Researcher: We have a nanobody against the organic solvent tolerance-like N-terminal domain-containing protein from Cytophagales.

The target sequence is: MKRFLIYAFACCVLMAAQSTWAQTNKDYPNFSSKKRILYEDAQGDEILELTGNVACETAKVKIRNAQQLFYNKKTGKIIVEGLAKFTTQGKVINRVSNGAKPKRFFFYVNDDTIYIE

The starting nanobody is: EVQLLESGGGLVQPGGSLRLSCAASGRTSSIYAMGWFRQAPGKGREFVATIRLSLGITYYGDSVKGRFTISRDNSKNTAYLQMNSLRAEDTAVYYCAAKVRPDGSPMDPRAYNYWGQGTQVTVSS

Modelled complex:
């Protein structure tokens, strides 16, 4: 009984720490990708660059199968590039004059409007 | 800093072909995309084509789709514009441009940070 409680306590502490980390980032977009790079751009903005089968989920927008994604942590702007599937609860504004498949679009983490450019 | 060196312009008959080259030097690892814009007399700069260097994703202006092909050779930091089926309305100064940030439309000249001096393309019978 004491040995079981010790193992259960250690597991709960580890699971609680991981759960706390996940919950403290609930306003942060959920990302997955094959590769990530974090850097500062020429304007001093912190950029997260994701490459390879990129997925992104915010409260209002879901992205799947992008080739590359750039997230500006200062402005909240997310730029998606490549053949990507997306869903949004909001508008899609197409600023390209033709009906070709979108190769690039952007949105903001707090917004549901997607801009195709 | 990034420097761009254009070549391949000239005079060609309608229906002919030209290949433009743009070699980049300097801090070339910072280049997000390389592309071409053109300017005819009395007009603003028109987007022609651009290529994402790392991914090879291409963008074309409506007036050149199906006739022009952009490509790159990353080992030489060079972009190429193959121009086929040339028309009189393709006559312009062609500018190579480099974009170092993903922000801003790849079709918008204001999003490009570095520019070549331009090369004249003249399509005349």
């Amino acid at each position: 009984m004491k040995r079981f409680l010790i193992y259960a306590f250690a597991c709960c502490v580890l699971m609680a720490a991981q759960s706390t980390w996940a919950q403290t980032n609930k306003d942060y977009p959920n990302f997955s990708s094959k590769k990530r790079i974090l850097y500062e751009d020429a304007q001093g903005d912190e950029i997260l660059e994701l490459t390879g089968n990129v997925a992104c989920e915010t409260a209002k927008v879901k992205i799947r199968n992008a080739q590359q994604l750039f997230y500006n942590k200062k402005t909240g702007k997310i730029i998606v590039e490549g053949l990507a599937k997306f869903t949004t609860q909001g508008k899609v504004i197409n600023r390209v004059s033709n009906g070709a498949k979108p190769k690039r679009f952007f949105f903001y983490v707090n917004d549901d409007t997607i801009y195709i450019e | 800093e990034v420097q761009l060196l254009e070549s391949g312009g000239g005079l060609v008959q309608p229906g002919g072909s030209l290949r433009l080259s743009c070699a980049a030097s300097g801090r070339t690892s910072s280049i997000y995309a390389m592309g071409w814009f053109r300017q005819a007399p009395g007009k603003g700069r028109e987007f022609v084509a651009t290529i994402r260097l790392s991914l090879g994703i291409t963008y074309y202006g409506d007036s050149v789709k199906g006739r022009f092909t952009i490509s790159r050779d990353n080992s030489k930091n060079t972009a190429y514009l193959q121009m086929n089926s040339l028309r009189a309305e393709d006559t312009a100064v062609y500018y190579c441009a480099a974009k170092v940030r993903p922000d801003g439309s790849p079709m918008d000249p204001r999003a490009y940070n570095y520019w070549g001096q331009g090369t004249q393309v003249t399509v005349s019978s």

Both are numbered sequentially along the chain, without an antibody scheme. How does the design sit?

Modeller: All the structures and binding effects here are computed, and none is measured. The nanobody lies mainly against the target's strands. Its Y32 in CDR1 and R52 and Y59 in CDR2 converge on target E81, while L55 and I57 rest against target Q68 and Q67. In CDR3, P102 meets target F70, and R101 and D103 form salt bridges with target D41 and K77.

Researcher: What happens with Y to K at binder position 59?

Modeller: Predicted affinity falls sharply. The tyrosine hydrogen-bonds to target E81 and lies against target K103 and R104, whereas the lysine mutant has no reliable placement. A positive charge beside two positive target residues may be repelled.

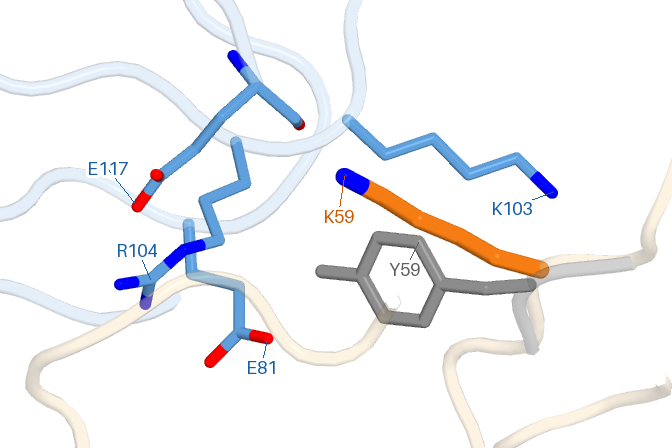
Y to K at position 59, overlaid on the earlier pose near target E81, K103 and R104, with the old side chain gray, the new one orange and target residues blue. Throughout, dashed lines are the polar contacts of just the one model drawn; the text goes by what most predictions agree on, which may be fewer bonds.

Researcher: And R to N at position 101, in CDR3?

Modeller: That ranks higher and becomes the running best. The arginine's salt bridge to target D41 and hydrogen bond to target Q43 disappear, and asparagine only grazes Q43. However, binder D103 now nestles against target K77 and I79. Perhaps the shorter side chain lets the loop settle better.

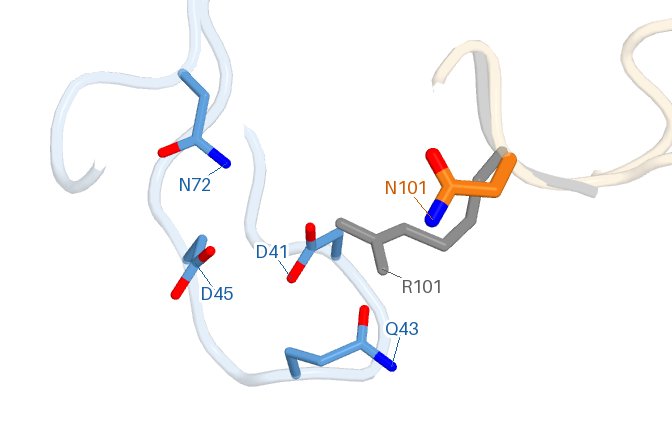
R to N at position 101, with target D41, Q43, D45 and N72.

Researcher: What about I to L at position 57 with G to M at 104?

Modeller: The mutant ranks far lower. Isoleucine fits against target Q67 and E81, but leucine merely brushes them. Methionine keeps glycine's backbone hydrogen bond to target R104. Binder Y32 and L55 gain contacts, while Y59 loses its hydrogen bond to target E81. Disturbed packing there could be the cost, though either swap may be responsible.

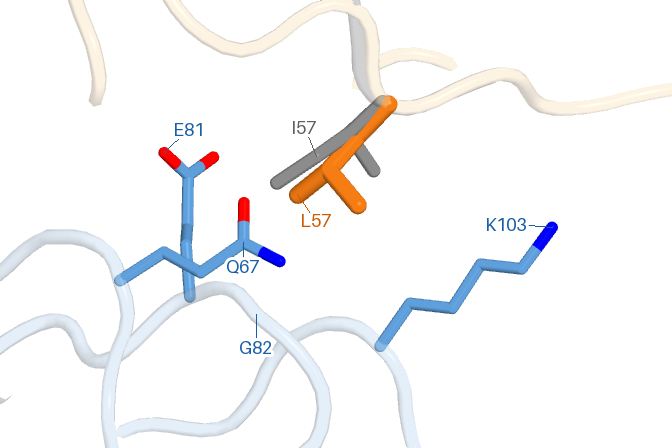
I to L at position 57, with target Q67, E81, G82 and K103.

Researcher: Suppose we combine T to D at position 58 with G to E at 104.

Modeller: Predicted affinity falls a long way. Both original residues hydrogen-bond through their backbones, to target K103 and R104 respectively. The mutant's pose is too uncertain to show what happens to those bonds, and the two swaps can't be separated.

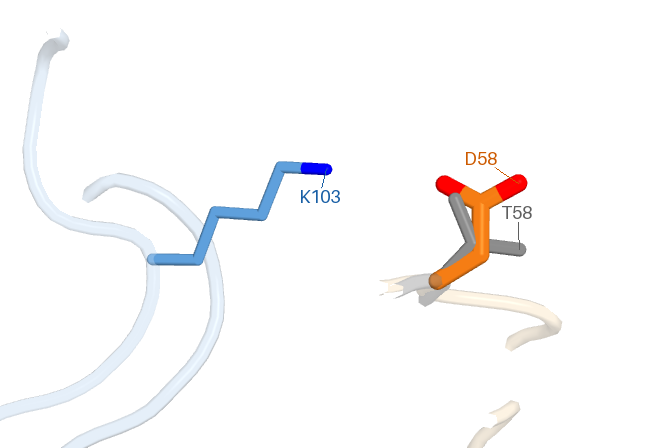
T to D at position 58, overlaid on the earlier pose beside target K103.

Researcher: How does L to Q at position 55 fare?

Modeller: It ranks much lower. Leucine leans on target Q68, and with glutamine no dependable pose emerges. This spot may favor a nonpolar side chain, since even a polar target residue offers carbon atoms to lean on.

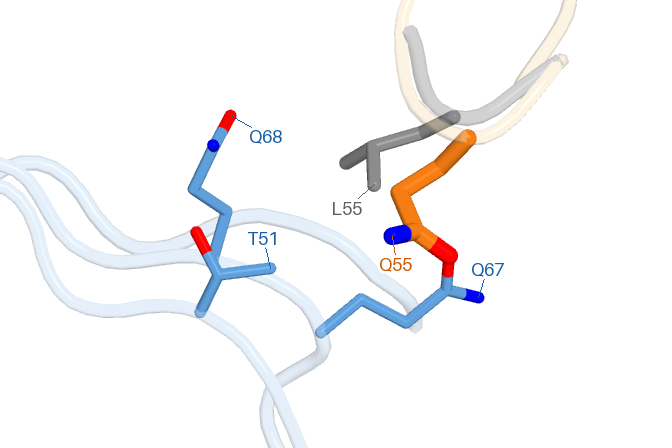
L to Q at position 55, overlaid on the earlier pose near target T51, Q67 and Q68.

Researcher: Take D to W at position 103 together with G to E at 104.

Modeller: Predicted affinity rises, and both swaps join N101 in the running best. Aspartate's salt bridge to target K77 goes, but tryptophan spreads across target I47, F70, Y71, N72 and I79 and makes backbone hydrogen bonds with target K77 and R104. Glutamate keeps the backbone bond that glycine makes to target R104. A large ring plausibly suits this mostly hydrophobic patch, although this mutant alone can't divide the credit.

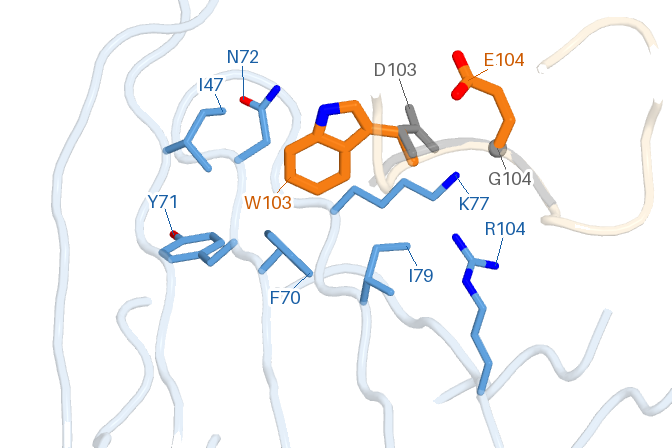
D to W at position 103 and G to E at 104, with target I47, F70, Y71, N72, K77, I79 and R104.

Researcher: What does Y to G at position 59 do?

Modeller: It ranks far below the running best, with no trustworthy pose. Glycine has no side chain to replace tyrosine's contacts with target E81, K103 and R104, and it may also make the binder's backbone too flexible.

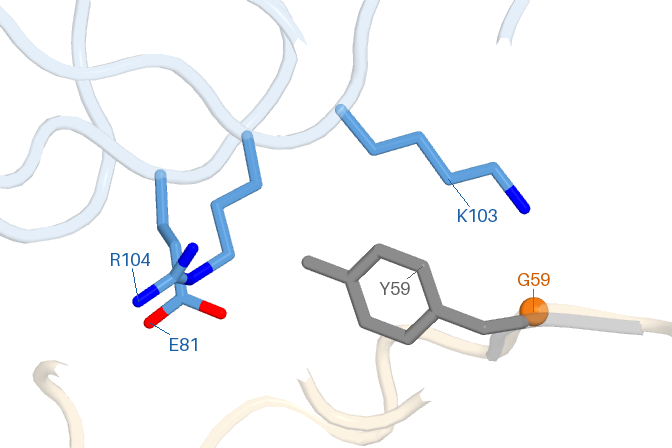
Y to G at position 59, overlaid on the earlier pose near target E81, K103 and R104.

Researcher: And Y to E at position 32, plus E to F at 104?

Modeller: Predicted affinity falls steeply, and the placement becomes uncertain. Binder Y32 touches target F70 and hydrogen-bonds to target E81, so glutamate would remove a ring and bring like charges together. That is a plausible cause, but phenylalanine might also disturb the backbone bond from position 104 to target R104.

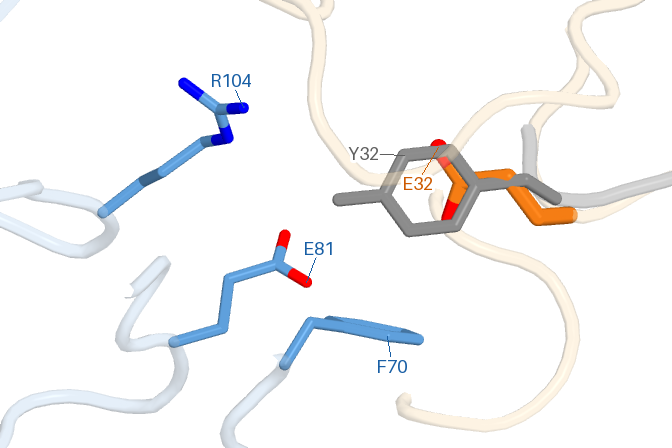
Y to E at position 32, overlaid on the earlier pose near target F70, E81 and R104.

Researcher: What comes of L to I at position 55 with T to Q at 58?

Modeller: This pair ranks higher, so the running best takes both. Isoleucine rests on target Q68 as leucine does, and glutamine retains threonine's backbone hydrogen bond to target K103. Position 55 stays nonpolar, but the unchanged contacts don't explain the gain or say which swap supplies it.

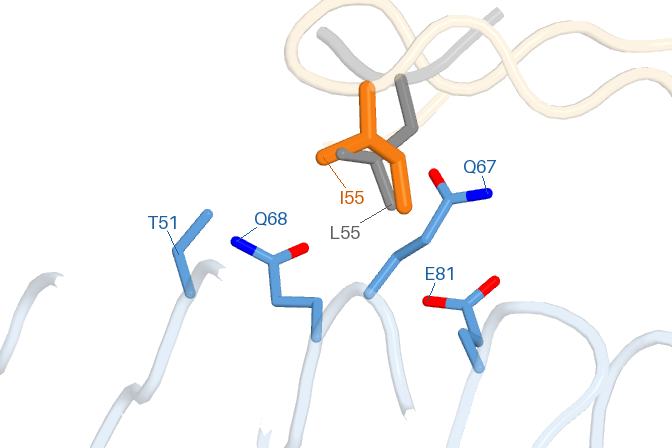
L to I at position 55, with target T51, Q67, Q68 and E81.

Researcher: What if we make W to D at position 103?

Modeller: Predicted affinity falls heavily. Aspartate restores the salt bridge to target K77 and still touches target I79, but loses tryptophan's contacts with target I47, F70, Y71 and N72, along with both backbone bonds. Because nothing else changes, this isolates the tryptophan's value in the running best: broad coverage appears to be worth more here than a charge pair.

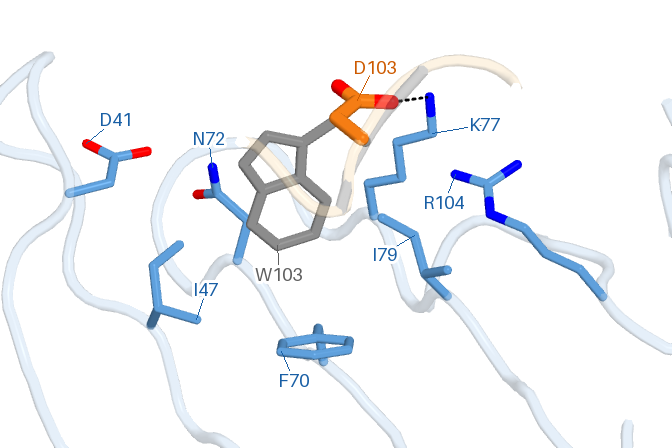
W to D at position 103, with target I47, F70, N72, K77, I79 and R104.

Researcher: How about R to L at position 52 and P to V at 102?

Modeller: The mutant ranks much lower and can't be placed with confidence. Arginine forms a salt bridge with target E81 and a hydrogen bond with target Q68, and leucine's side chain can do neither. Proline sits against target F70, bonds through its backbone to target R104 and probably stiffens CDR3. Either loss could matter.

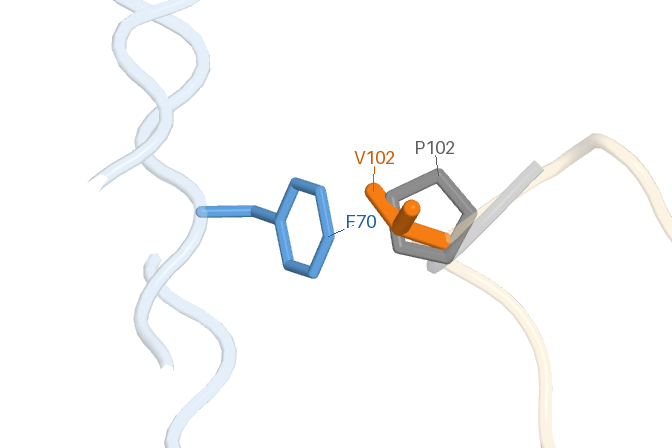
P to V at position 102, overlaid on the earlier pose beside target F70.

Researcher: And Y to D at position 59?

Modeller: It ranks about level, so the running best keeps tyrosine. Aspartate gives up the contacts with target E81 and R104 and only skims target K103. Meanwhile, binder S54 replaces R52 as a hydrogen-bond partner of target Q68. The ring is evidently not indispensable. Attraction to the nearby positive charges may compensate, which would fit the poor showing of lysine and glycine, but no salt bridge appears.

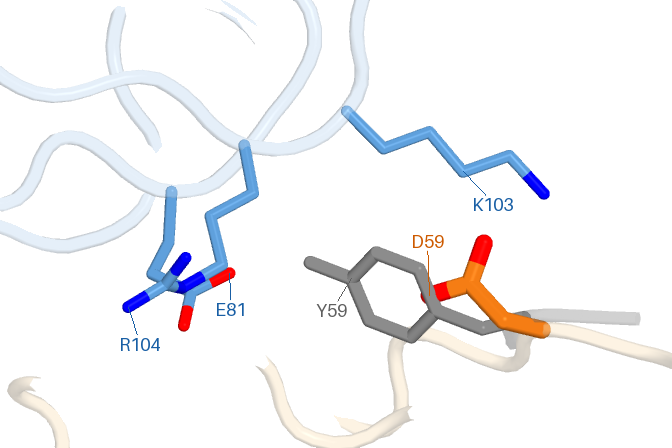
Y to D at position 59, with target E81, K103 and R104.

Researcher: Consider S to R at position 54 with W to Q at 103.

Modeller: Predicted affinity falls greatly, and the pose is unreliable. Serine hardly reaches target Q68, and a bulky arginine might crowd that spot. Glutamine likely can't cover the patch around target I47, F70 and I79 as tryptophan does, though the swaps' shares are unknown.

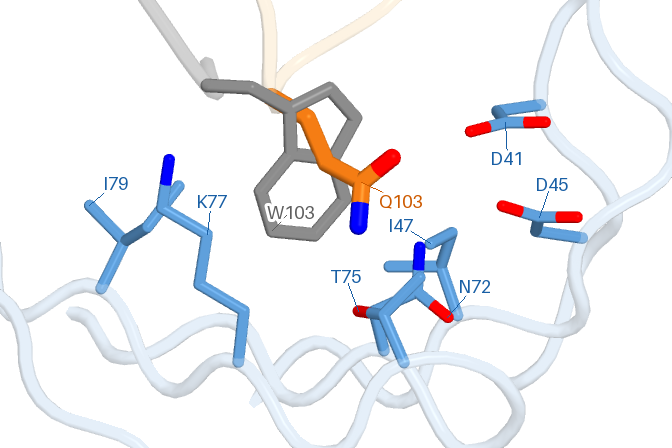
W to Q at position 103, with target D41, I47, N72, K77 and I79.

Researcher: What about R to S at position 52 with W to D at 103?

Modeller: That ranks far lower, with no credible pose. Serine is uncharged and probably too short for arginine's bonds to target E81 and Q68. Replacing the tryptophan with aspartate is costly by itself, so this says little about position 52 alone.

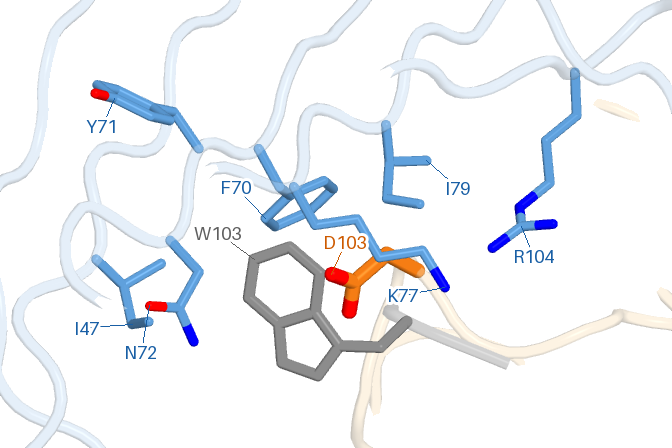
W to D at position 103, overlaid on the earlier pose near target I47, F70, Y71, N72, K77, I79 and R104.

Researcher: And R to S at position 52 with I to A at 57?

Modeller: Predicted affinity falls by a wide margin. Serine scarcely meets target E81, and arginine's salt bridge and hydrogen bond are gone. Alanine still touches E81 but loses isoleucine's reach to target Q67 and K103. Binder I55 gains contacts with Q67 and E81, while Y32 pulls back from its snug fit against E81. Shrinking both side chains seems to remove more than their neighbors can replace.

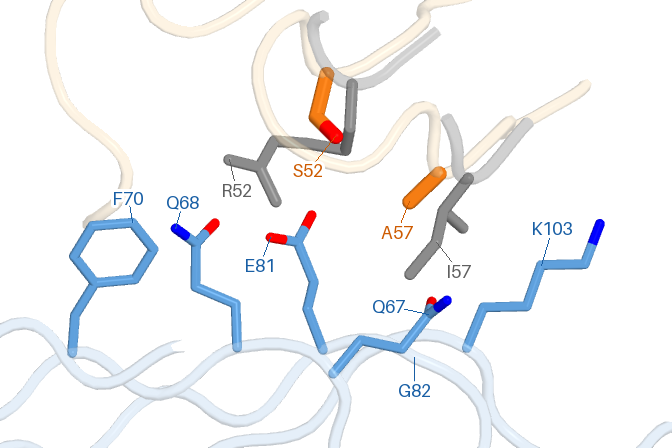
I to A at position 57 and R to S at 52, with target Q67, Q68, F70, E81, G82 and K103.

Researcher: Which design is best overall?

Modeller: The one carrying I55, Q58, N101, W103 and E104. It ranks far higher than the start, and its interface is predicted with confidence.

Its sequence is: EVQLLESGGGLVQPGGSLRLSCAASGRTSSIYAMGWFRQAPGKGREFVATIRLSIGIQYYGDSVKGRFTISRDNSKNTAYLQMNSLRAEDTAVYYCAAKVNPWESPMDPRAYNYWGQGTQVTVSS

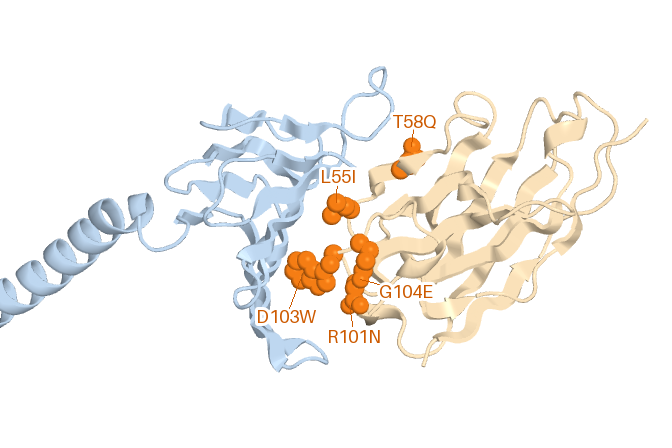
The whole final complex, with the target pale blue, the binder pale orange and the side chains that differ from the start as orange spheres.

Researcher: So what does this target want from a binder?

Modeller: The predictions favor a large aromatic side chain at binder position 103, covering target I47, F70 and I79. They also favor surrounding target E81 with the binder's hydrogen-bonding Y32, positive R52 and branched I57, though those positions change only in paired swaps. Position 55 suits a nonpolar residue against target Q68, and position 59 takes tyrosine or aspartate. Binder Q58, P102 and E104 hold target K103 and R104 through backbone bonds, with P106 resting against R104.

The predictions argue against lysine or glycine at 59, glutamine at 55 and aspartate at 103. Salt bridges need judging individually: the design ranks higher without those to target D41 and K77, while every mutant that replaces R52, the partner of target E81, ranks far lower.